The target is the heme-degrading monooxygenase HmoA from Variovorax.

Target sequence: MIKHIVMWKLRGETPEQRRQNAGQLAESFHSLRGRIPGLLHLEIGIDTSGVDYACDVVLYSEFASQADLEAYASHPEHLRVKREVGNLRIARHQVDYFTTRLAA

Starting nanobody (VHH), numbered sequentially along the chain: QLQLVESGGGLVQAGGSMRLSCAASGTYEIDAAGWHRQAPGKQRELVARIVDGRTKYDDSVKGRFTISRDNTKNTVYLQMNSLKVEDTAVYYCAADPDYDPYAPYDAFPYWGQGTQVTVSS

Predicted starting complex, target first:
């Protein structure tokens, strides 16, 4: 199983605008449930810390295999979500890793 | 809401040169961009792609075409030199403002309307 974790900073002049934009992004990504082969878990988290250097939103996802993650990248439903989200995402940070029993 | 507008197409004689331009609307920052083409009766094919300064070309255009990007104008260019009749096609600009590193070369969420390039012998 592979973890695909992406954090974004979002467009918005105020924290309220960025929170509204995060909700819109979450709605679009949640619509992927049941439509993506090999997508085992999908979660959108919205930052509650409010610190200046925090990202606004995280996508936490789990895929059955690396091949499933790669197929997701080009999947028509994912491309639809990218169009719905539009220009809301202004910075991206990402970690992908296999689920193994590793010491932290 | 991202709109891509191609320009610079038209008629050119074989051996000639042409530059295509693709302007991205609004405040979008483009992570990845590409040019694709579709000749009559053919499938659309990748011509050139640029991601974070790295370029890739179809073998049929390598050495003749150059993709480039002007970050200050949010514009992508395709310089086409030594044009051949087989380069005749509709050329499409494509872009991804949030590039996924696993995406194949033709998996762009945004596409322009296309511009016709006709190379006469």

No experiment stands behind the structures or binding outcomes described here; all are computed predictions.

## Step 1: D31E

Versus the starting design, the D31E variant is predicted to be an equally good binder. Asp31, in the binder's CDR1 loop, has no steady contact with the target, and neither does the glutamate that replaces it. The mutation keeps the charge and adds a methylene group, apparently with nothing to reach. The starting design remains the current lead.

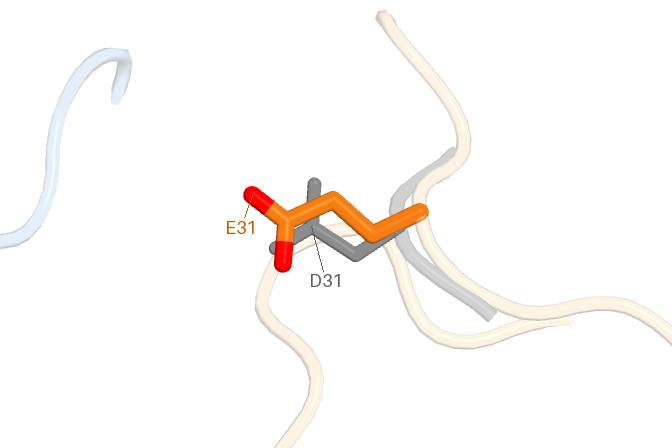
Close-up of D31E, with the old side chain gray and the new one orange; target residues, blue in these views, are too distant to appear here. These views use one predicted model apiece and draw its polar contacts as dashes; the text follows the consensus of the predictions, so the two can differ.

## Step 2: D96I

The D96I variant is expected to bind the target less tightly than the current lead. The binder's Asp96, in CDR3, forms a salt bridge with Lys82 on a target helix. Isoleucine cannot pair with that charge, and the variant has no reliably modelled binding position. The missing ion pair is a plausible cause, and aspartate stays.

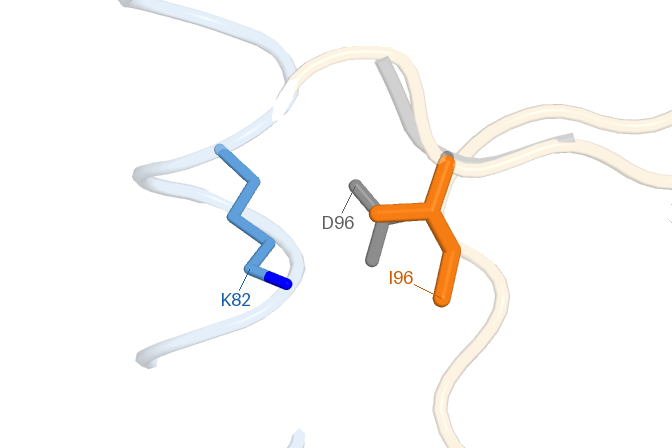
D96I beside target Lys82, with the variant laid onto the earlier design's pose.

## Step 3: D100Y

D100Y is predicted to impair binding. In the current lead, Asp100 of CDR3 rests against the target's helical Ala73; with tyrosine, the placement of the nanobody becomes uncertain. The ring may be too bulky here, or the negative charge may matter, but the modest original contact does not settle the question.

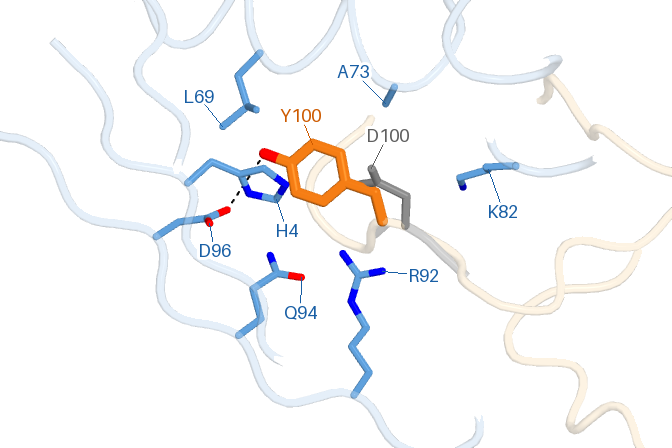
D100Y with nearby target residues, including Leu69, Ala73, Lys82 and Arg92.

## Step 4: D98I

Set against the current lead, D98I reads as a predicted loss for binding. Asp98 of CDR3 packs against target Arg89 and Arg92, forms salt bridges with both, and hydrogen-bonds to Trp8, while its backbone bonds to Lys82. The isoleucine variant cannot be placed with confidence. It gives up the polar side-chain interactions, and its β-branched shape may fit too poorly to compensate.

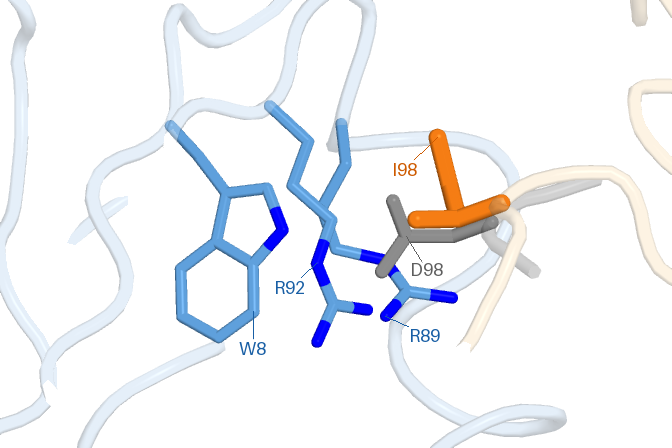
D98I with target Trp8, Arg89 and Arg92.

## Step 5: Y99F

The Y99F variant is modelled as associating with the target about as readily as the current lead. Tyr99 of CDR3 only grazes target Lys82 and Arg92, and phenylalanine does the same, so the hydroxyl seems dispensable. Elsewhere, binder Tyr28 loses its hydrogen bond to the backbone of target Asn87 without evident cost. The mutation is not kept.

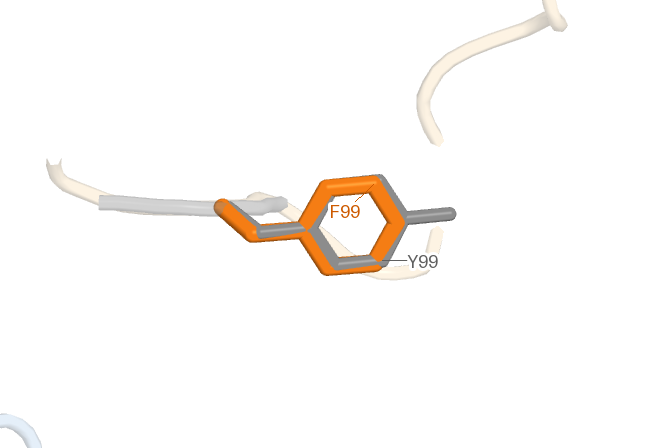
Y99F, with no target residue near enough to be drawn.

## Step 6: A103L

Compared with the current lead, the A103L variant is a binder of similar predicted strength. Ala103 of CDR3 lightly brushes target Ala73, whereas leucine packs against the neighbouring Ser74. At the same time, binder Asp100 loses contact with Ala73, and binder Ala107 with Ser74. The larger side chain appears to redistribute packing along this helix without net benefit, and alanine stays.

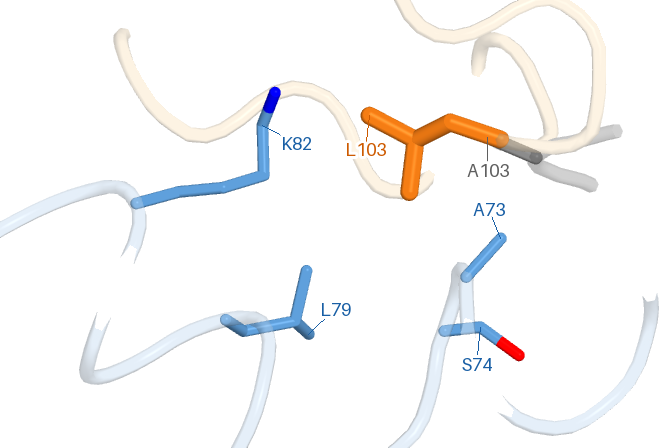
A103L with target Ala73, Ser74, Leu79 and Lys82.

## Step 7: D96W

The D96W variant should, by prediction, hold the target less tightly than the current lead. Tryptophan removes the binder carboxylate that pairs with target Lys82, and no dependable arrangement of the complex emerges. Two very differently shaped hydrophobic residues now fare badly here, which points to the lost charge as their shared problem.

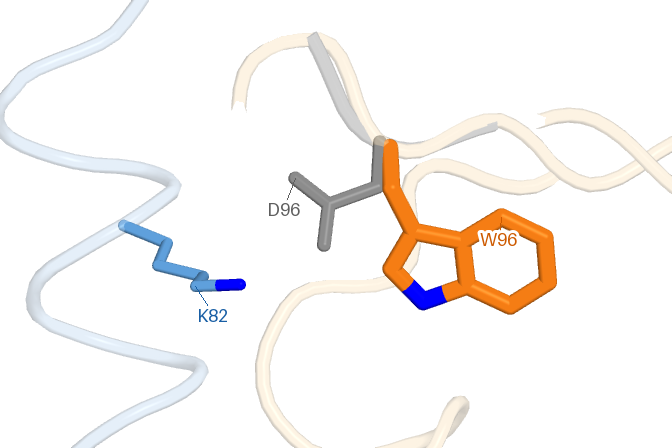
D96W and target Lys82, with the variant superimposed on the earlier design's pose.

## Step 8: D98K

D98K weakens predicted binding relative to the current lead. Lysine puts a positive charge where binder Asp98 forms salt bridges with target Arg89 and Arg92, and it cannot accept a hydrogen bond from Trp8. Repulsion by the arginines is a reasonable inference, although the modelled complex is too uncertain to show what the lysine touches.

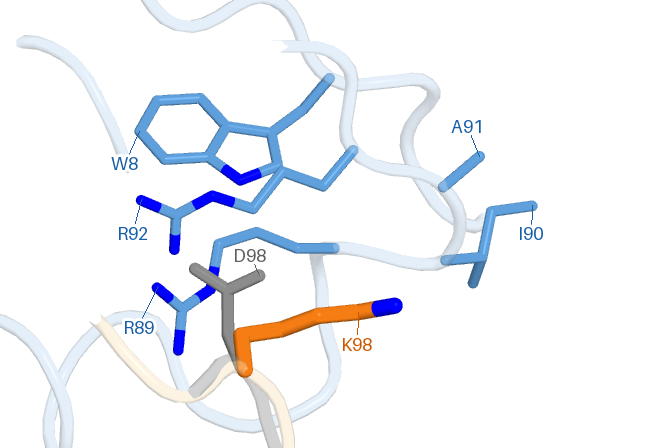
D98K with target Trp8 and the stretch from Arg89 to Arg92.

## Step 9: F108Y

As computed, F108Y is a non-event for binding. Phe108 belongs to CDR3 but makes no sustained contact with the target, and the added hydroxyl of tyrosine finds no partner there either. Either ring seems acceptable, and the current lead keeps phenylalanine.

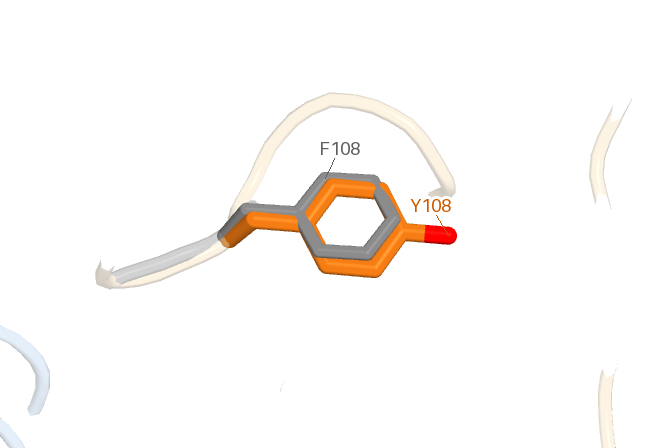
F108Y, with no target residue close enough to show.

## Step 10: D98T

The D98T variant is predicted to associate less readily than the current lead. Threonine can form hydrogen bonds, but it cannot reproduce the salt bridges from binder Asp98 to target Arg89 and Arg92, and the variant's binding geometry is unresolved. Short and, like isoleucine, β-branched, it may offer too little packing in exchange.

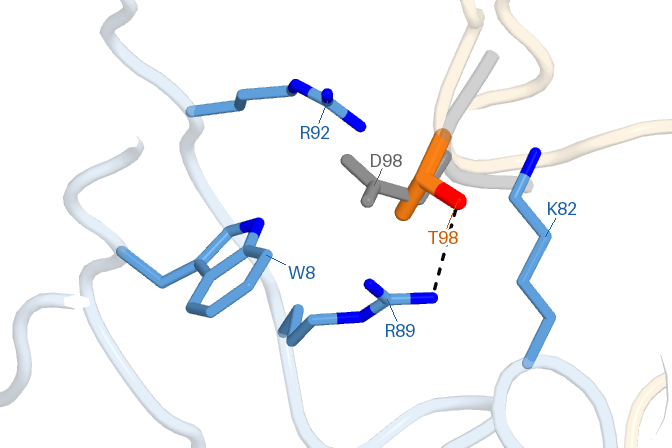
D98T with target Trp8, Lys82, Arg89 and Arg92.

## Step 11: Y28T

Versus the current lead, the Y28T variant is expected to be about as good a binder. Tyr28 of CDR1 lies against Gly86 and Asn87 in a target loop and hydrogen-bonds to the Asn87 backbone. Threonine merely skims target Arg11 and Asn87, and binder Asp100 also loses its packing against Ala73. These contacts apparently contribute little, though the mutation brings no advantage and is not carried forward.

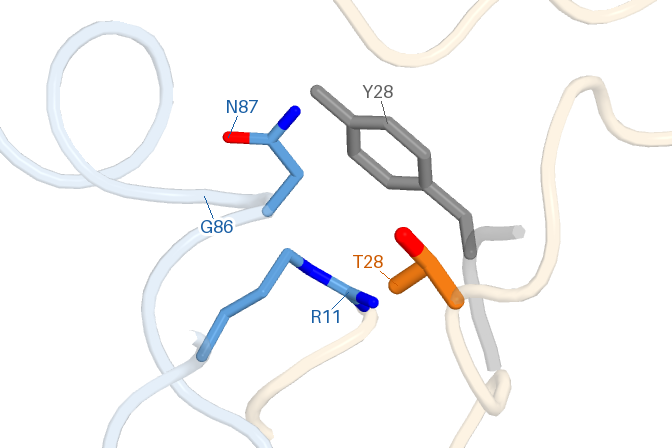
Y28T with target Arg11, Gly86 and Asn87.

## Step 12: P109E

The P109E variant is expected to bind less tightly than the current lead. Pro109 of CDR3 packs against target Lys82. Glutamate might seem a natural partner for that lysine, yet the variant has no trustworthy position on the target. Proline may matter for its compact packing surface, its restraint of the loop backbone, or both, and it stays.

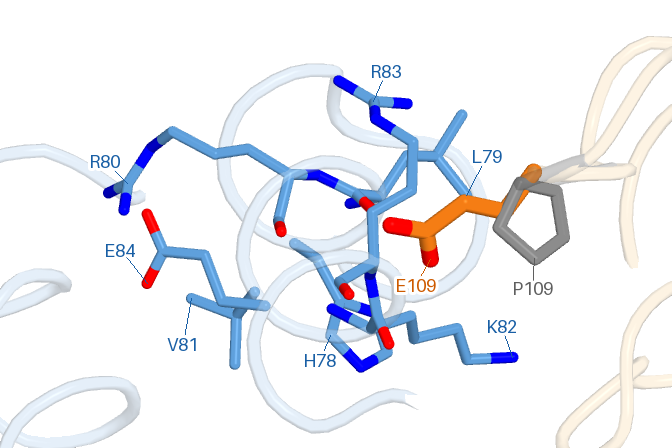
P109E laid onto the earlier design's pose, with target residues His78 through Glu84.

## Step 13: D98M

D98M is predicted to improve binding, and the variant becomes the current lead. Binder Met98 gives up aspartate's salt bridges to target Arg89 and Arg92 and its hydrogen bond to Trp8. It retains the backbone bond to Lys82 and the packing against both arginines, and adds packing against Ala91. Elsewhere, binder Tyr102 stops packing against the target's Asp96.

A negative charge is therefore not required at position 98. A flexible, unbranched, neutral chain can plausibly lie along the arginines in a way that isoleucine and threonine cannot, without the repulsion that lysine would bring.

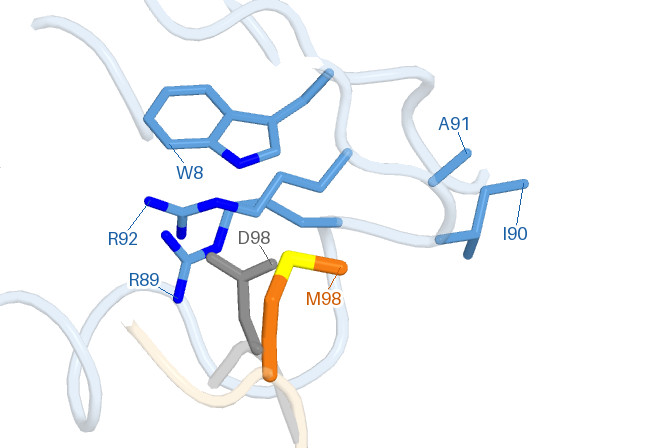
D98M with target Trp8, Arg89, Ile90, Ala91 and Arg92.

## Step 14: Y102N

Made on the lead carrying Met98, Y102N amounts to a predicted loss for binding. Tyr102 of CDR3 packs against the target's helical Leu69 and Glu70 and hydrogen-bonds to Asp96 on a target strand. Asparagine preserves the hydrogen bond and the Leu69 contact but loses Glu70. This suggests that the ring's broad surface matters beyond the polar link, and tyrosine is retained.

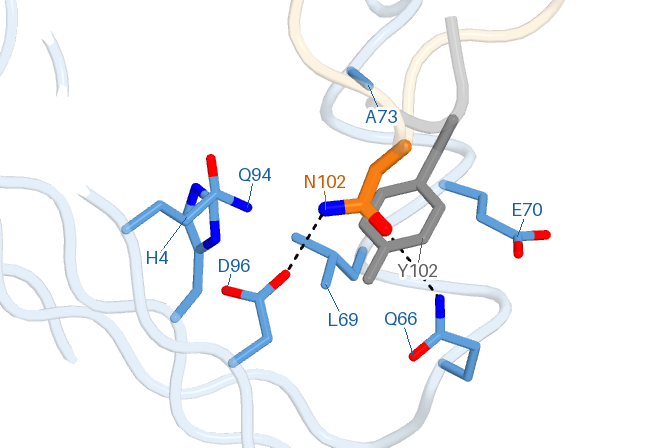
Y102N with surrounding target residues, including Gln66, Leu69, Glu70 and Asp96.

## Step 15: P104R

The P104R variant is modelled as associating more readily than the current lead, and it takes over that role. Pro104 of CDR3 packs against target Ser74; arginine maintains the packing and adds a backbone hydrogen bond to the same residue. Elsewhere, binder Gln1 gains a hydrogen bond to the target's Arg83 backbone, while binder Met98 and Ala103 settle against Trp8 and Ala73, respectively.

No salt bridge appears for the arginine. The benefit may instead come from replacing proline, which frees a backbone NH and could let the loop sit more closely.

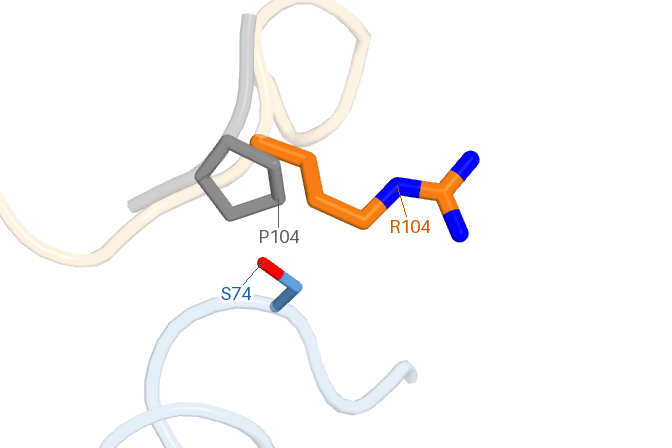
P104R with target Ser74.

## Step 16: Y99R

Beside the current lead, the Y99R variant is predicted to be a comparable binder. Position 99 stays marginal, trading a glancing contact with target Arg92 for one with Lys82. Binder Asp100 gains a salt bridge to Lys82, and binder Pro101 and Pro109 gain packing against Gln94 and Leu79, respectively. In return, Met98 parts from target Trp8, Asp100 leaves Ala73, and Tyr102 loses its hydrogen bond to target Asp96. The changes seem to cancel, and Tyr99 stays.

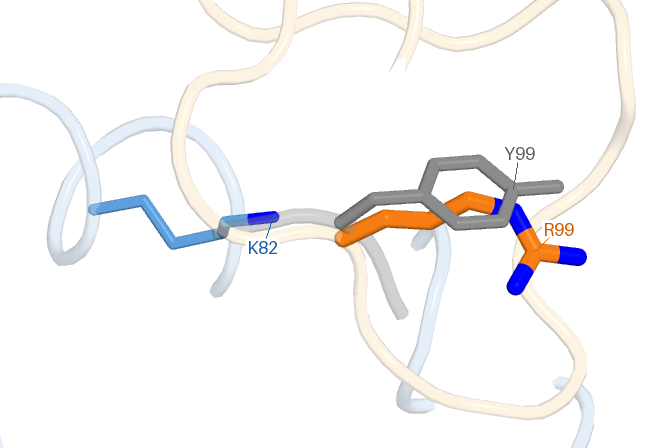
Y99R with target Lys82.

## Step 17: P97L

P97L improves predicted binding over the current lead and is kept. Pro97 of CDR3 has no persistent target contact, whereas leucine reaches Gly86 and Asn87 in the target loop. Binder Tyr28 loses its Gly86 contact, and Gln1 its hydrogen bond to the Arg83 backbone. Glycine leaves the main chain accessible, and covering it with leucine may outweigh those losses; relief of proline's backbone restraint could also contribute.

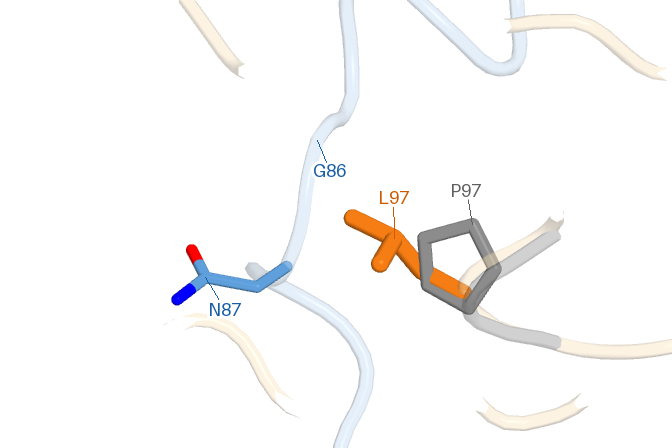
P97L with target Gly86 and Asn87.

## What the target asks of a binder

The best design of the series carries P97L, D98M and P104R. Its predicted binding is far better than that of the starting design, and its interface is modelled with confidence.

Final sequence: QLQLVESGGGLVQAGGSMRLSCAASGTYEIDAAGWHRQAPGKQRELVARIVDGRTKYDDSVKGRFTISRDNTKNTVYLQMNSLKVEDTAVYYCAADLMYDPYARYDAFPYWGQGTQVTVSS

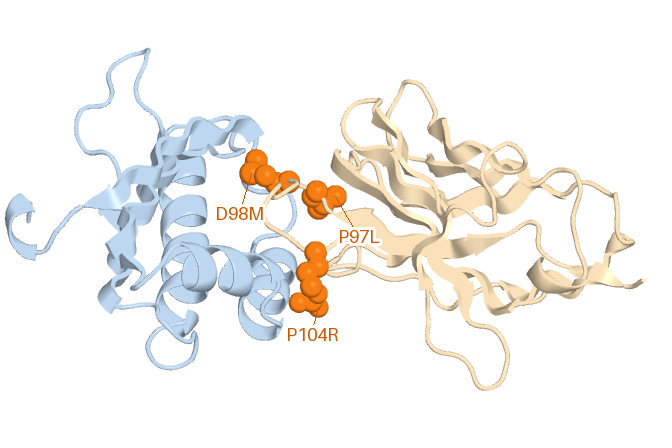
The whole final complex, with the target pale blue, the binder pale orange and the side chains that differ from the start as orange spheres.

The predictions favor an interface carried by CDR3. Around target Lys82, they prefer aspartate at binder position 96 for a salt bridge and proline at 109 for packing. At 98 they favor methionine, flexible and neutral, against target Trp8, Arg89 and Arg92, and at 97 a leucine that reaches Gly86 and Asn87. Position 102 suits tyrosine, which in the final model covers target Leu69 and Glu70 and hydrogen-bonds to target Gln66 and Asp96. At 104, arginine is preferred to proline, possibly for its backbone bond to Ser74. Binder Ala107 and Tyr110 also contact Ser74 and Arg83, respectively, but their importance is untested.

The mutations tried at binder positions 28, 31, 99, 103 and 108 make little computed difference. The predictions argue against hydrophobic replacements at 96, β-branched or positively charged residues at 98, tyrosine at 100, a small polar substitute for the ring at 102, and glutamate at 109. Although this part of the target is rich in lysine and arginine, they favor a close-fitting side chain over an acidic one at both 98 and 109.